The surface this binder covers, on an 8.9 kDa family protein from the tick Rhipicephalus, is an exposed strand edge, the aromatic side chains around it and the loops on either side. The binder is a 93-residue minibinder.

Target sequence: MTKFRTYLVVLITATLFLAELSWQATPYKKGKCYFKGKFYEPGEKIYTKPCSIWSCIKTSSTHSYVFGKTCPLPAIRPGCKLSPTKEGIFPKCCPDILCP

Starting binder sequence: QPVAPAPPAEDDDERQYEYRLTLFVYPKDGSPEDRQPAFFAYIQAATTAEAIELALHAYAYFIETDDNPYPDDGDPGHQMEFRDANGEIVLEQ

Predicted complex (target, then binder):
């Protein structure tokens, strides 16, 4: 067999792989959520930076999805500003509205 | 250099892809231009059609939740954008 054809297959595969990185499949397990490199069971809560909460929501025996939210971004009245993100987890870490 | 190949899907041969849902609200007396993101979902599915079914389930779940950024607005407007792994919108409303 020719090593030349092996080189061509490897080269073409590598090129196609790099050109389609955004189409990469993700890890999957039936009925579980995959989020940030880990699998989670339905009902589990995940706290991430900056100040966000996520939940694994079961929809069927084979499907679940990760549902999450961040701190509200209300309209800020003139003269008011948002504090920095506070210590703790969601929702304690959500910024305060600071007014004179 | 090369991204590690995705592990095979457990219990079937179909590869799964990650789709991203962004759920927006806007005030009752506002317009879609006043919208802000409120909730998010990461959805895994083998096809865009399957992903859309799951996104509609998540959107219905979002609408039923009593947690919105307009606490004095009992009937805010809702929108969604649903994107594939490439960031392309495949459903919006």
């Amino acid at each position: 067999m020719t090593k030349f054809r092996t080189y061509l297959v490897v080269l073409i595969t590598a090129t196609l792989f790099l050109a389609e990185l955004s189409w990469q499949a993700t890890p999957y397990k039936k009925g579980k959520c995959y989020f940030k490199g880990k699998f989670y069971e339905p009902g589990e809560k995940i706290y991430t930076k900056p100040c966000s909460i996520w939940s694994c929501i079961k929809t069927s025996s084979t499907h679940s999805y990760v549902f999450g939210k961040t701190c509200p971004l209300p309209a800020i009245r003139p003269g008011c500003k948002l504090s920095p993100t506070k210590e703790g987890i969601f929702p304690k870490c959500c910024p305060d509205i600071l007014c004179p | 250099q090369p991204v590690a190949p995705a592990p095979p899907a457990e219990d079937d041969d179909e590869r799964q892809y990650e789709y991203r849902l962004t759920l927006f609200v806007y005030p009752k007396d506002g317009s879609p231009e006043d919208r802000q993101p409120a909730f998010f979902a990461y959805i895994q599915a083998a096809t865009t059609a399957e992903a859309i079914e799951l996104a509609l389930h998540a959107y219905a779940y979002f609408i039923e939740t009593d947690d919105n950024p307009y606490p004095d607005d009992g009937d805010p407007g809702h929108q969604m954008e649903f994107r594939d792994a490439n960031g392309e919108i495949v459903l919006e409303q």

Nothing here is measured: the structures are predicted, and each effect comes from comparing modelled interfaces. At the start, the binder's second strand pairs with the target's backbone at V66 and G68, while its first helix lies over the target's H63, Y65 and F67. Mutations are always in the binder, and each mutant is compared with the working design, the best one so far.

Given A to L at position 58, the model expects diminished binding. This helix residue rests against the target's Y65 as either alanine or leucine, but the binder's L23 and I43 lose their contacts, and its D67 loses a salt bridge to the target's K69. The larger side chain probably crowds a snug site.

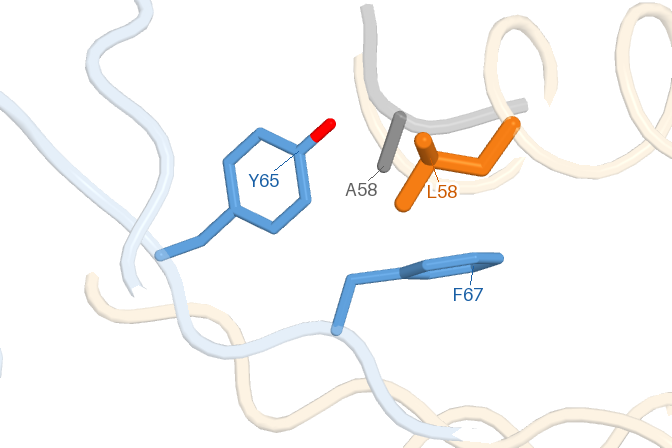
A to L at position 58 beside the target's Y65 and F67, with the old side chain gray, the new one orange and target residues blue. In every panel, a dashed line is a polar contact in that particular model; a bond that most other predictions lack is treated as absent in the text.

With F to H at position 40, predicted binding comes out about equal to the working design's. Histidine keeps this strand residue's packing against the target's W54 and T70 and its backbone bond to G68. It adds a hydrogen bond to T70, which may merely offset having a smaller, more polar ring.

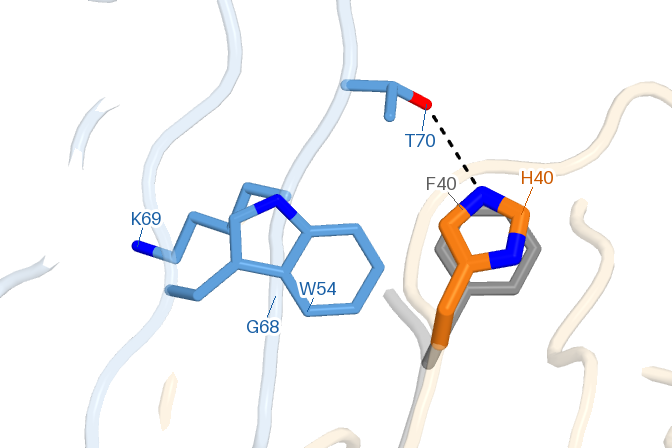
F to H at position 40, with the target's W54, G68, K69 and T70.

Introducing D to G at position 11 leaves predicted affinity essentially unchanged. The loop aspartate leans on the target's K30, whereas glycine has no lasting contact, so that touch appears dispensable.

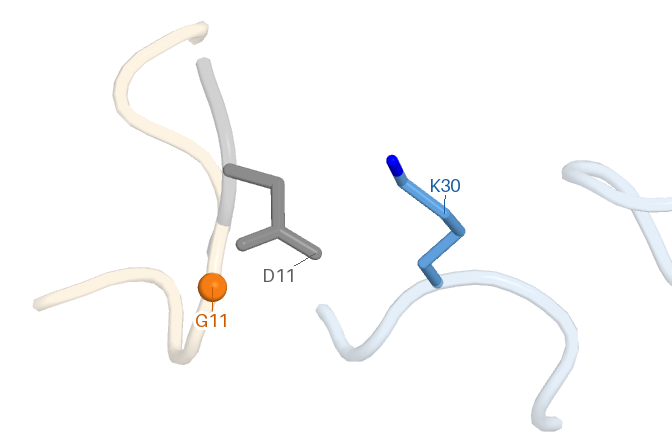
D to G at position 11, with the target's K30.

The next mutant combines Q to K at position 44, P to A at position 69 and N to K at position 86, and the predicted consequence is greatly weakened binding. On the second strand, lysine keeps glutamine's hydrogen bond to the target's T26 but not the one to the P27 backbone. In the loops, alanine gives up proline's contact with the target's P72, and position 86 only grazes the target either way. The binder's Y61 reaches the target's I57, but the salt bridge to K69 goes. No single mutation can be blamed.

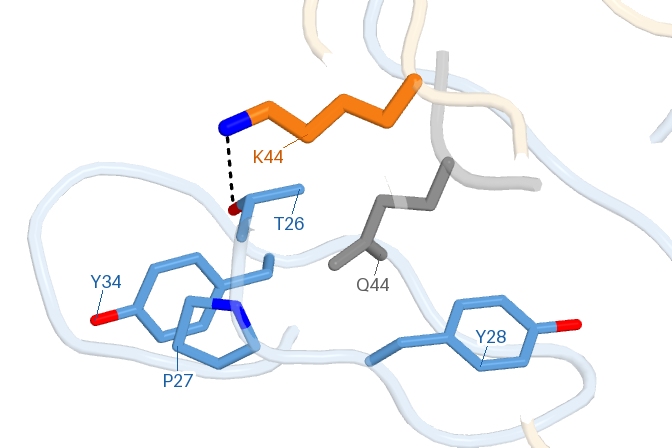
Q to K at position 44, with the target's T26, P27, Y28 and Y34.

Following E to N at position 50, predicted affinity decreases. The helix glutamate hydrogen-bonds to the target's H63, while asparagine makes no stable contact, perhaps because it is too short.

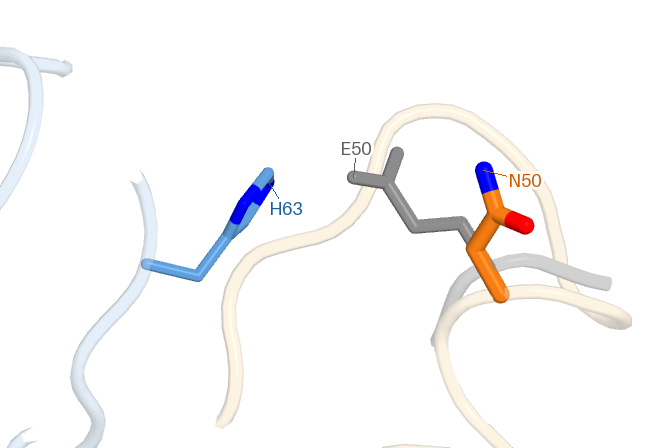
E to N at position 50, with the target's H63.

Between the working design and the mutant with A to H at position 85, the model favors neither. This loop position makes no sustained contact with the target in either form.

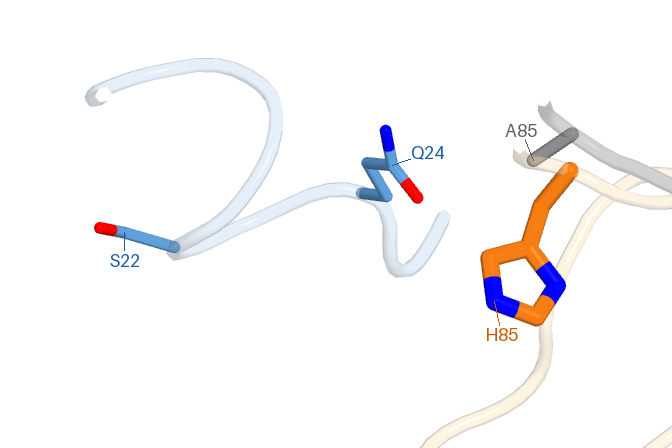
A to H at position 85, with the target's S22 and Q24.

Given A to L at position 9, A to H at position 41 and I to V at position 43, the model expects sharply diminished binding. It cannot place this mutant reliably, so the new contacts are unknown. Beforehand, the binder's A9 skims the target's Y28, its A41 sits close over Y65, V66 and F67, and its I43 packs against Y65. Histidine might crowd the paired strands, but that is not tested alone.

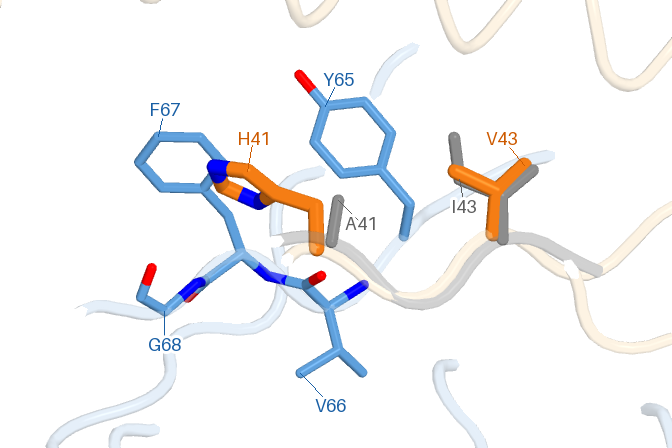
A to H at position 41 and I to V at position 43, laid onto the earlier design's pose, with the target's Y65, V66, F67 and G68.

With V to I at position 3, Y to R at position 42 and Q to L at position 44, predicted binding comes out far weaker. Position 3 stays off the interface. Arginine keeps tyrosine's contacts with the target's F35, W54 and V66, but puts a charge against an aromatic patch. Leucine touches the target's T26 without glutamine's hydrogen bonds. Either strand change could be costly.

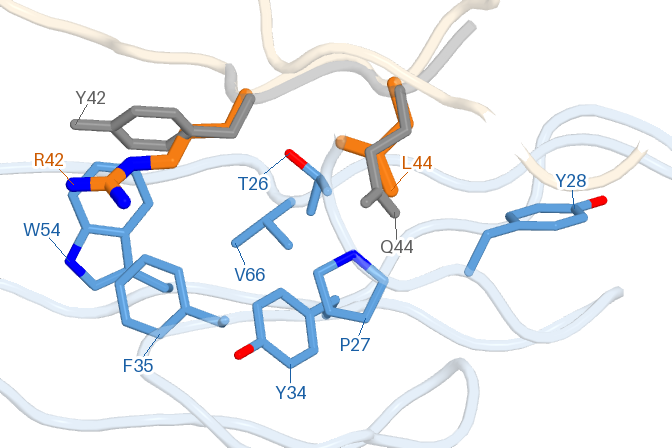
Q to L at position 44 and Y to R at position 42, with the target's T26, P27, Y28, Y34, F35, W54 and V66.

Introducing Q to Y at position 36 leaves predicted affinity about where it was. This strand residue still touches the target's L73 and now reaches P74, but loses its hydrogen bond to the L73 backbone. The gain and loss may cancel.

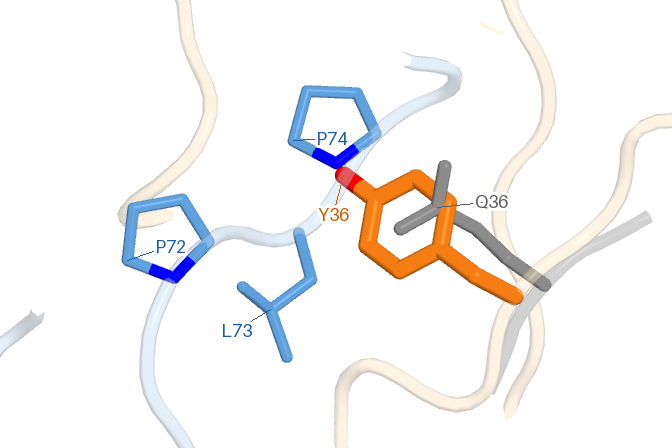
Q to Y at position 36, with the target's P72, L73 and P74.

The predicted consequence of Q to R at position 16 is strengthened binding, and this mutant becomes the working design. Both loop residues pair with the backbone of the target's T26 and lie against Y28, and the binder's Q44 actually loses its hydrogen bonds. These contacts do not explain the gain.

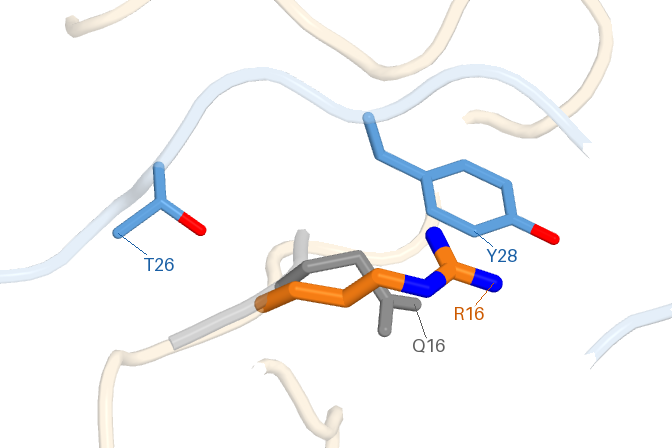
Q to R at position 16, with the target's T26 and Y28.

Following D to G at position 11, F to G at position 39 and E to M at position 50, predicted affinity increases, and all three are carried forward. Position 11, already disengaged, now brushes the target's Y28. Glycine at strand position 39 gives up packing against the target's F67 and K69. Methionine stays against the target's H63 without glutamate's hydrogen bond, so reach may matter more there than charge. Elsewhere, the binder's D12 forms a salt bridge with the target's K30, and its A38 meets P72. The credit belongs to the combination.

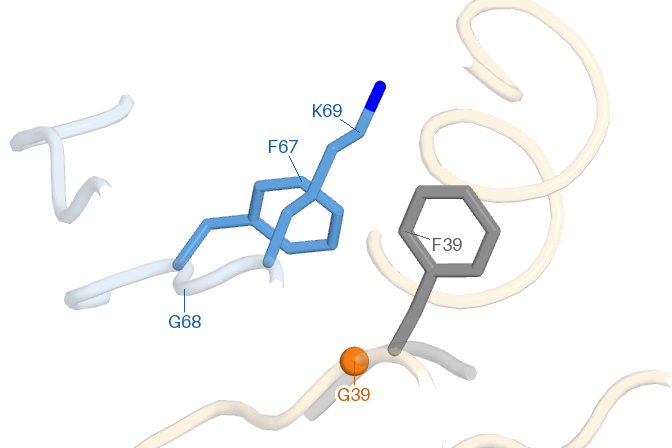
F to G at position 39, with the target's F67, G68 and K69.

Of the working design and the mutant with F to Y at position 40, neither is the better predicted binder. Tyrosine keeps the same contacts with the target's W54, T70 and G68, although the binder's A38 contact and the Q44 hydrogen bonds, which had returned, drop out. As with histidine, another flat ring seems to serve.

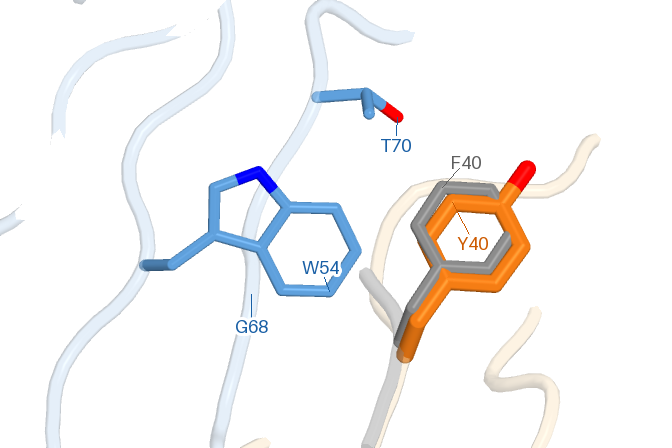
F to Y at position 40, with the target's W54, G68 and T70.

Given Q to R at position 36, the model expects improved binding, making this the new working design. Glutamine by now only rests against the target's L73. Arginine lies along P72, L73 and P74 and hydrogen-bonds to the P72 backbone, while the binder's Y42 and P69 gain contacts with the target's V66 and P91. Unlike tyrosine earlier, arginine supplies both wider packing and a backbone bond, which plausibly explains the benefit.

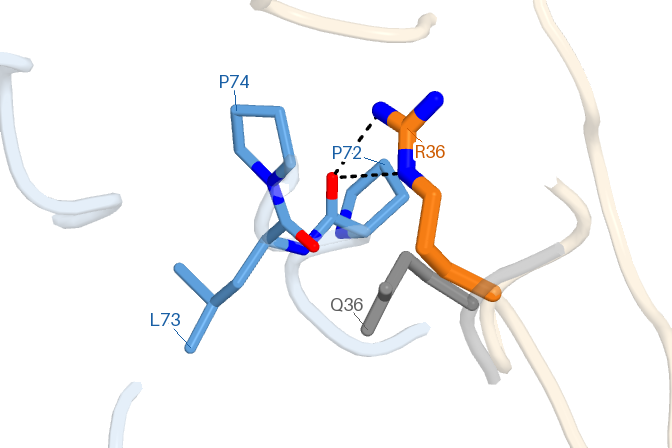
Q to R at position 36, with the target's P72, L73 and P74.

With E to F at position 10, predicted binding comes out much the same. The loop glutamate's hydrogen bond to the target's H63 disappears, as does a bond that the binder's R16 now makes to the T62 backbone. Phenylalanine finds no steady partner, though the binder's A41 meets the target's F67. The lost bonds seem to matter little.

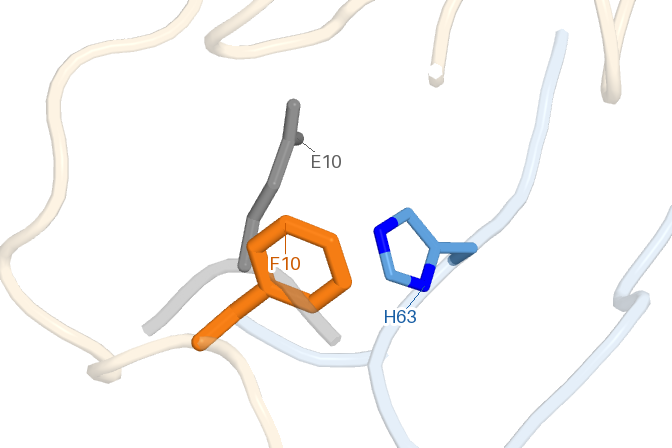
E to F at position 10, with the target's H63.

Introducing N to T at position 68 decreases predicted affinity. Threonine presses against the target's P72, which the loop asparagine only grazes, but the binder's R36 loses its hold on that proline and its Y42 loses packing against V66. The new contact may displace a more useful one.

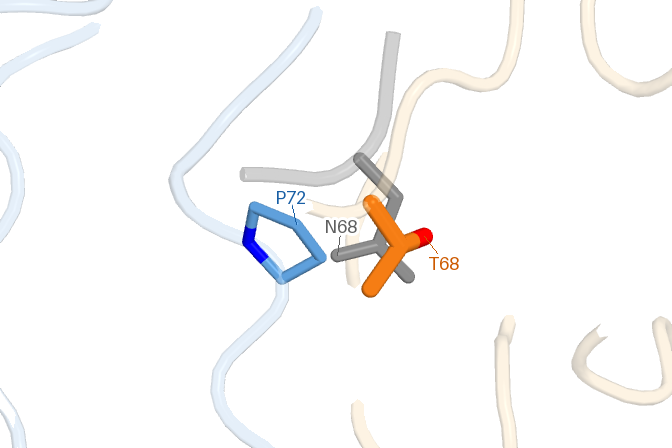
N to T at position 68, with the target's P72.

The predicted consequence of Y to M at position 17 is preserved binding. On the first strand, methionine keeps tyrosine's contacts with the target's W23 and Q24 but not A25, and the salt bridge to K30 lapses. A ring appears unnecessary here.

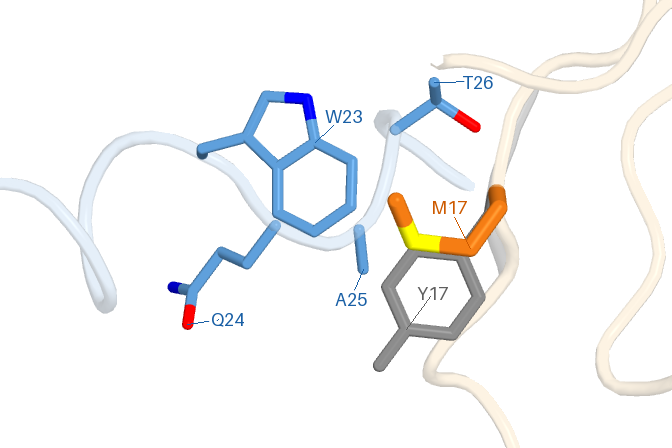
Y to M at position 17, with the target's W23, Q24, A25 and T26.

Following A to L at position 58, N to G at position 68 and Y to F at position 70, predicted affinity falls steeply, and the model finds no convincing placement. In the working design, the binder's loop residue Y70 covers the target's P72, L73 and P74 and hydrogen-bonds to the P95 backbone. Phenylalanine lacks the hydroxyl, glycine may loosen the loop, and leucine at 58 was already unfavorable alone, but their shares cannot be separated.

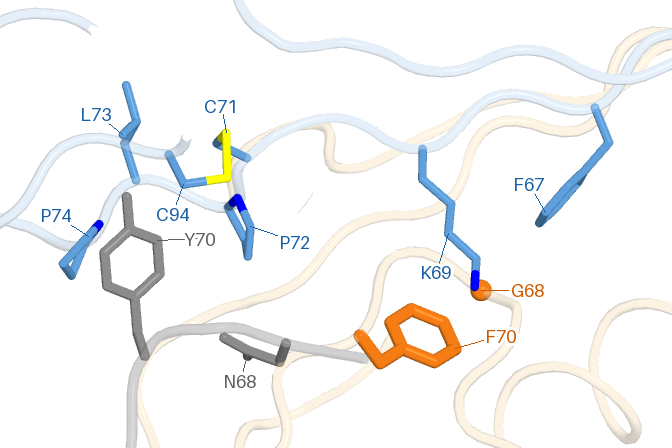
Y to F at position 70 and N to G at position 68, laid onto the earlier design's pose, with the target's F67, K69, C71, P72, L73, P74 and C94.

The best design overall carries G11, R16, R36, G39 and M50. It has a confidently modelled interface and is predicted to bind far better than the start.

Final binder sequence: QPVAPAPPAEGDDERRYEYRLTLFVYPKDGSPEDRRPAGFAYIQAATTAMAIELALHAYAYFIETDDNPYPDDGDPGHQMEFRDANGEIVLEQ

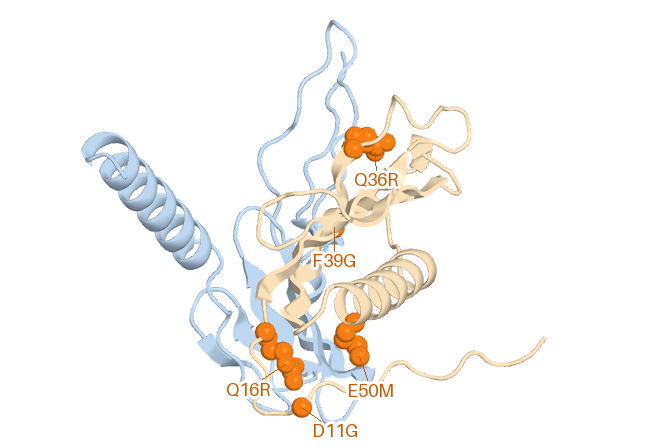
The final complex, with the target pale blue, the binder pale orange and side chains that differ from the start as orange spheres.

Against this target, the predictions favor a binder strand that pairs with the target's V66, G68 and T70 and offers rings to the patch around F35 and W54. Phenylalanine, histidine or tyrosine serves at binder position 40, and tyrosine is the safer choice at 42. On the helix, they favor small alanine at 58 against the target's Y65 and a side chain long enough to reach H63 from 50. Arginine is preferred at 16, beside the target's Y28, and at 36, where it joins the binder's P69 and Y70 on the target's P72 loop. Binder positions 10, 11, 17 and 85 tolerate the substitutions tried. The predictions argue against leucine at 58, asparagine at 50 and threonine at 68. Changes at 41 to 44, 69 and 70 call for caution, though they were tried only in combinations.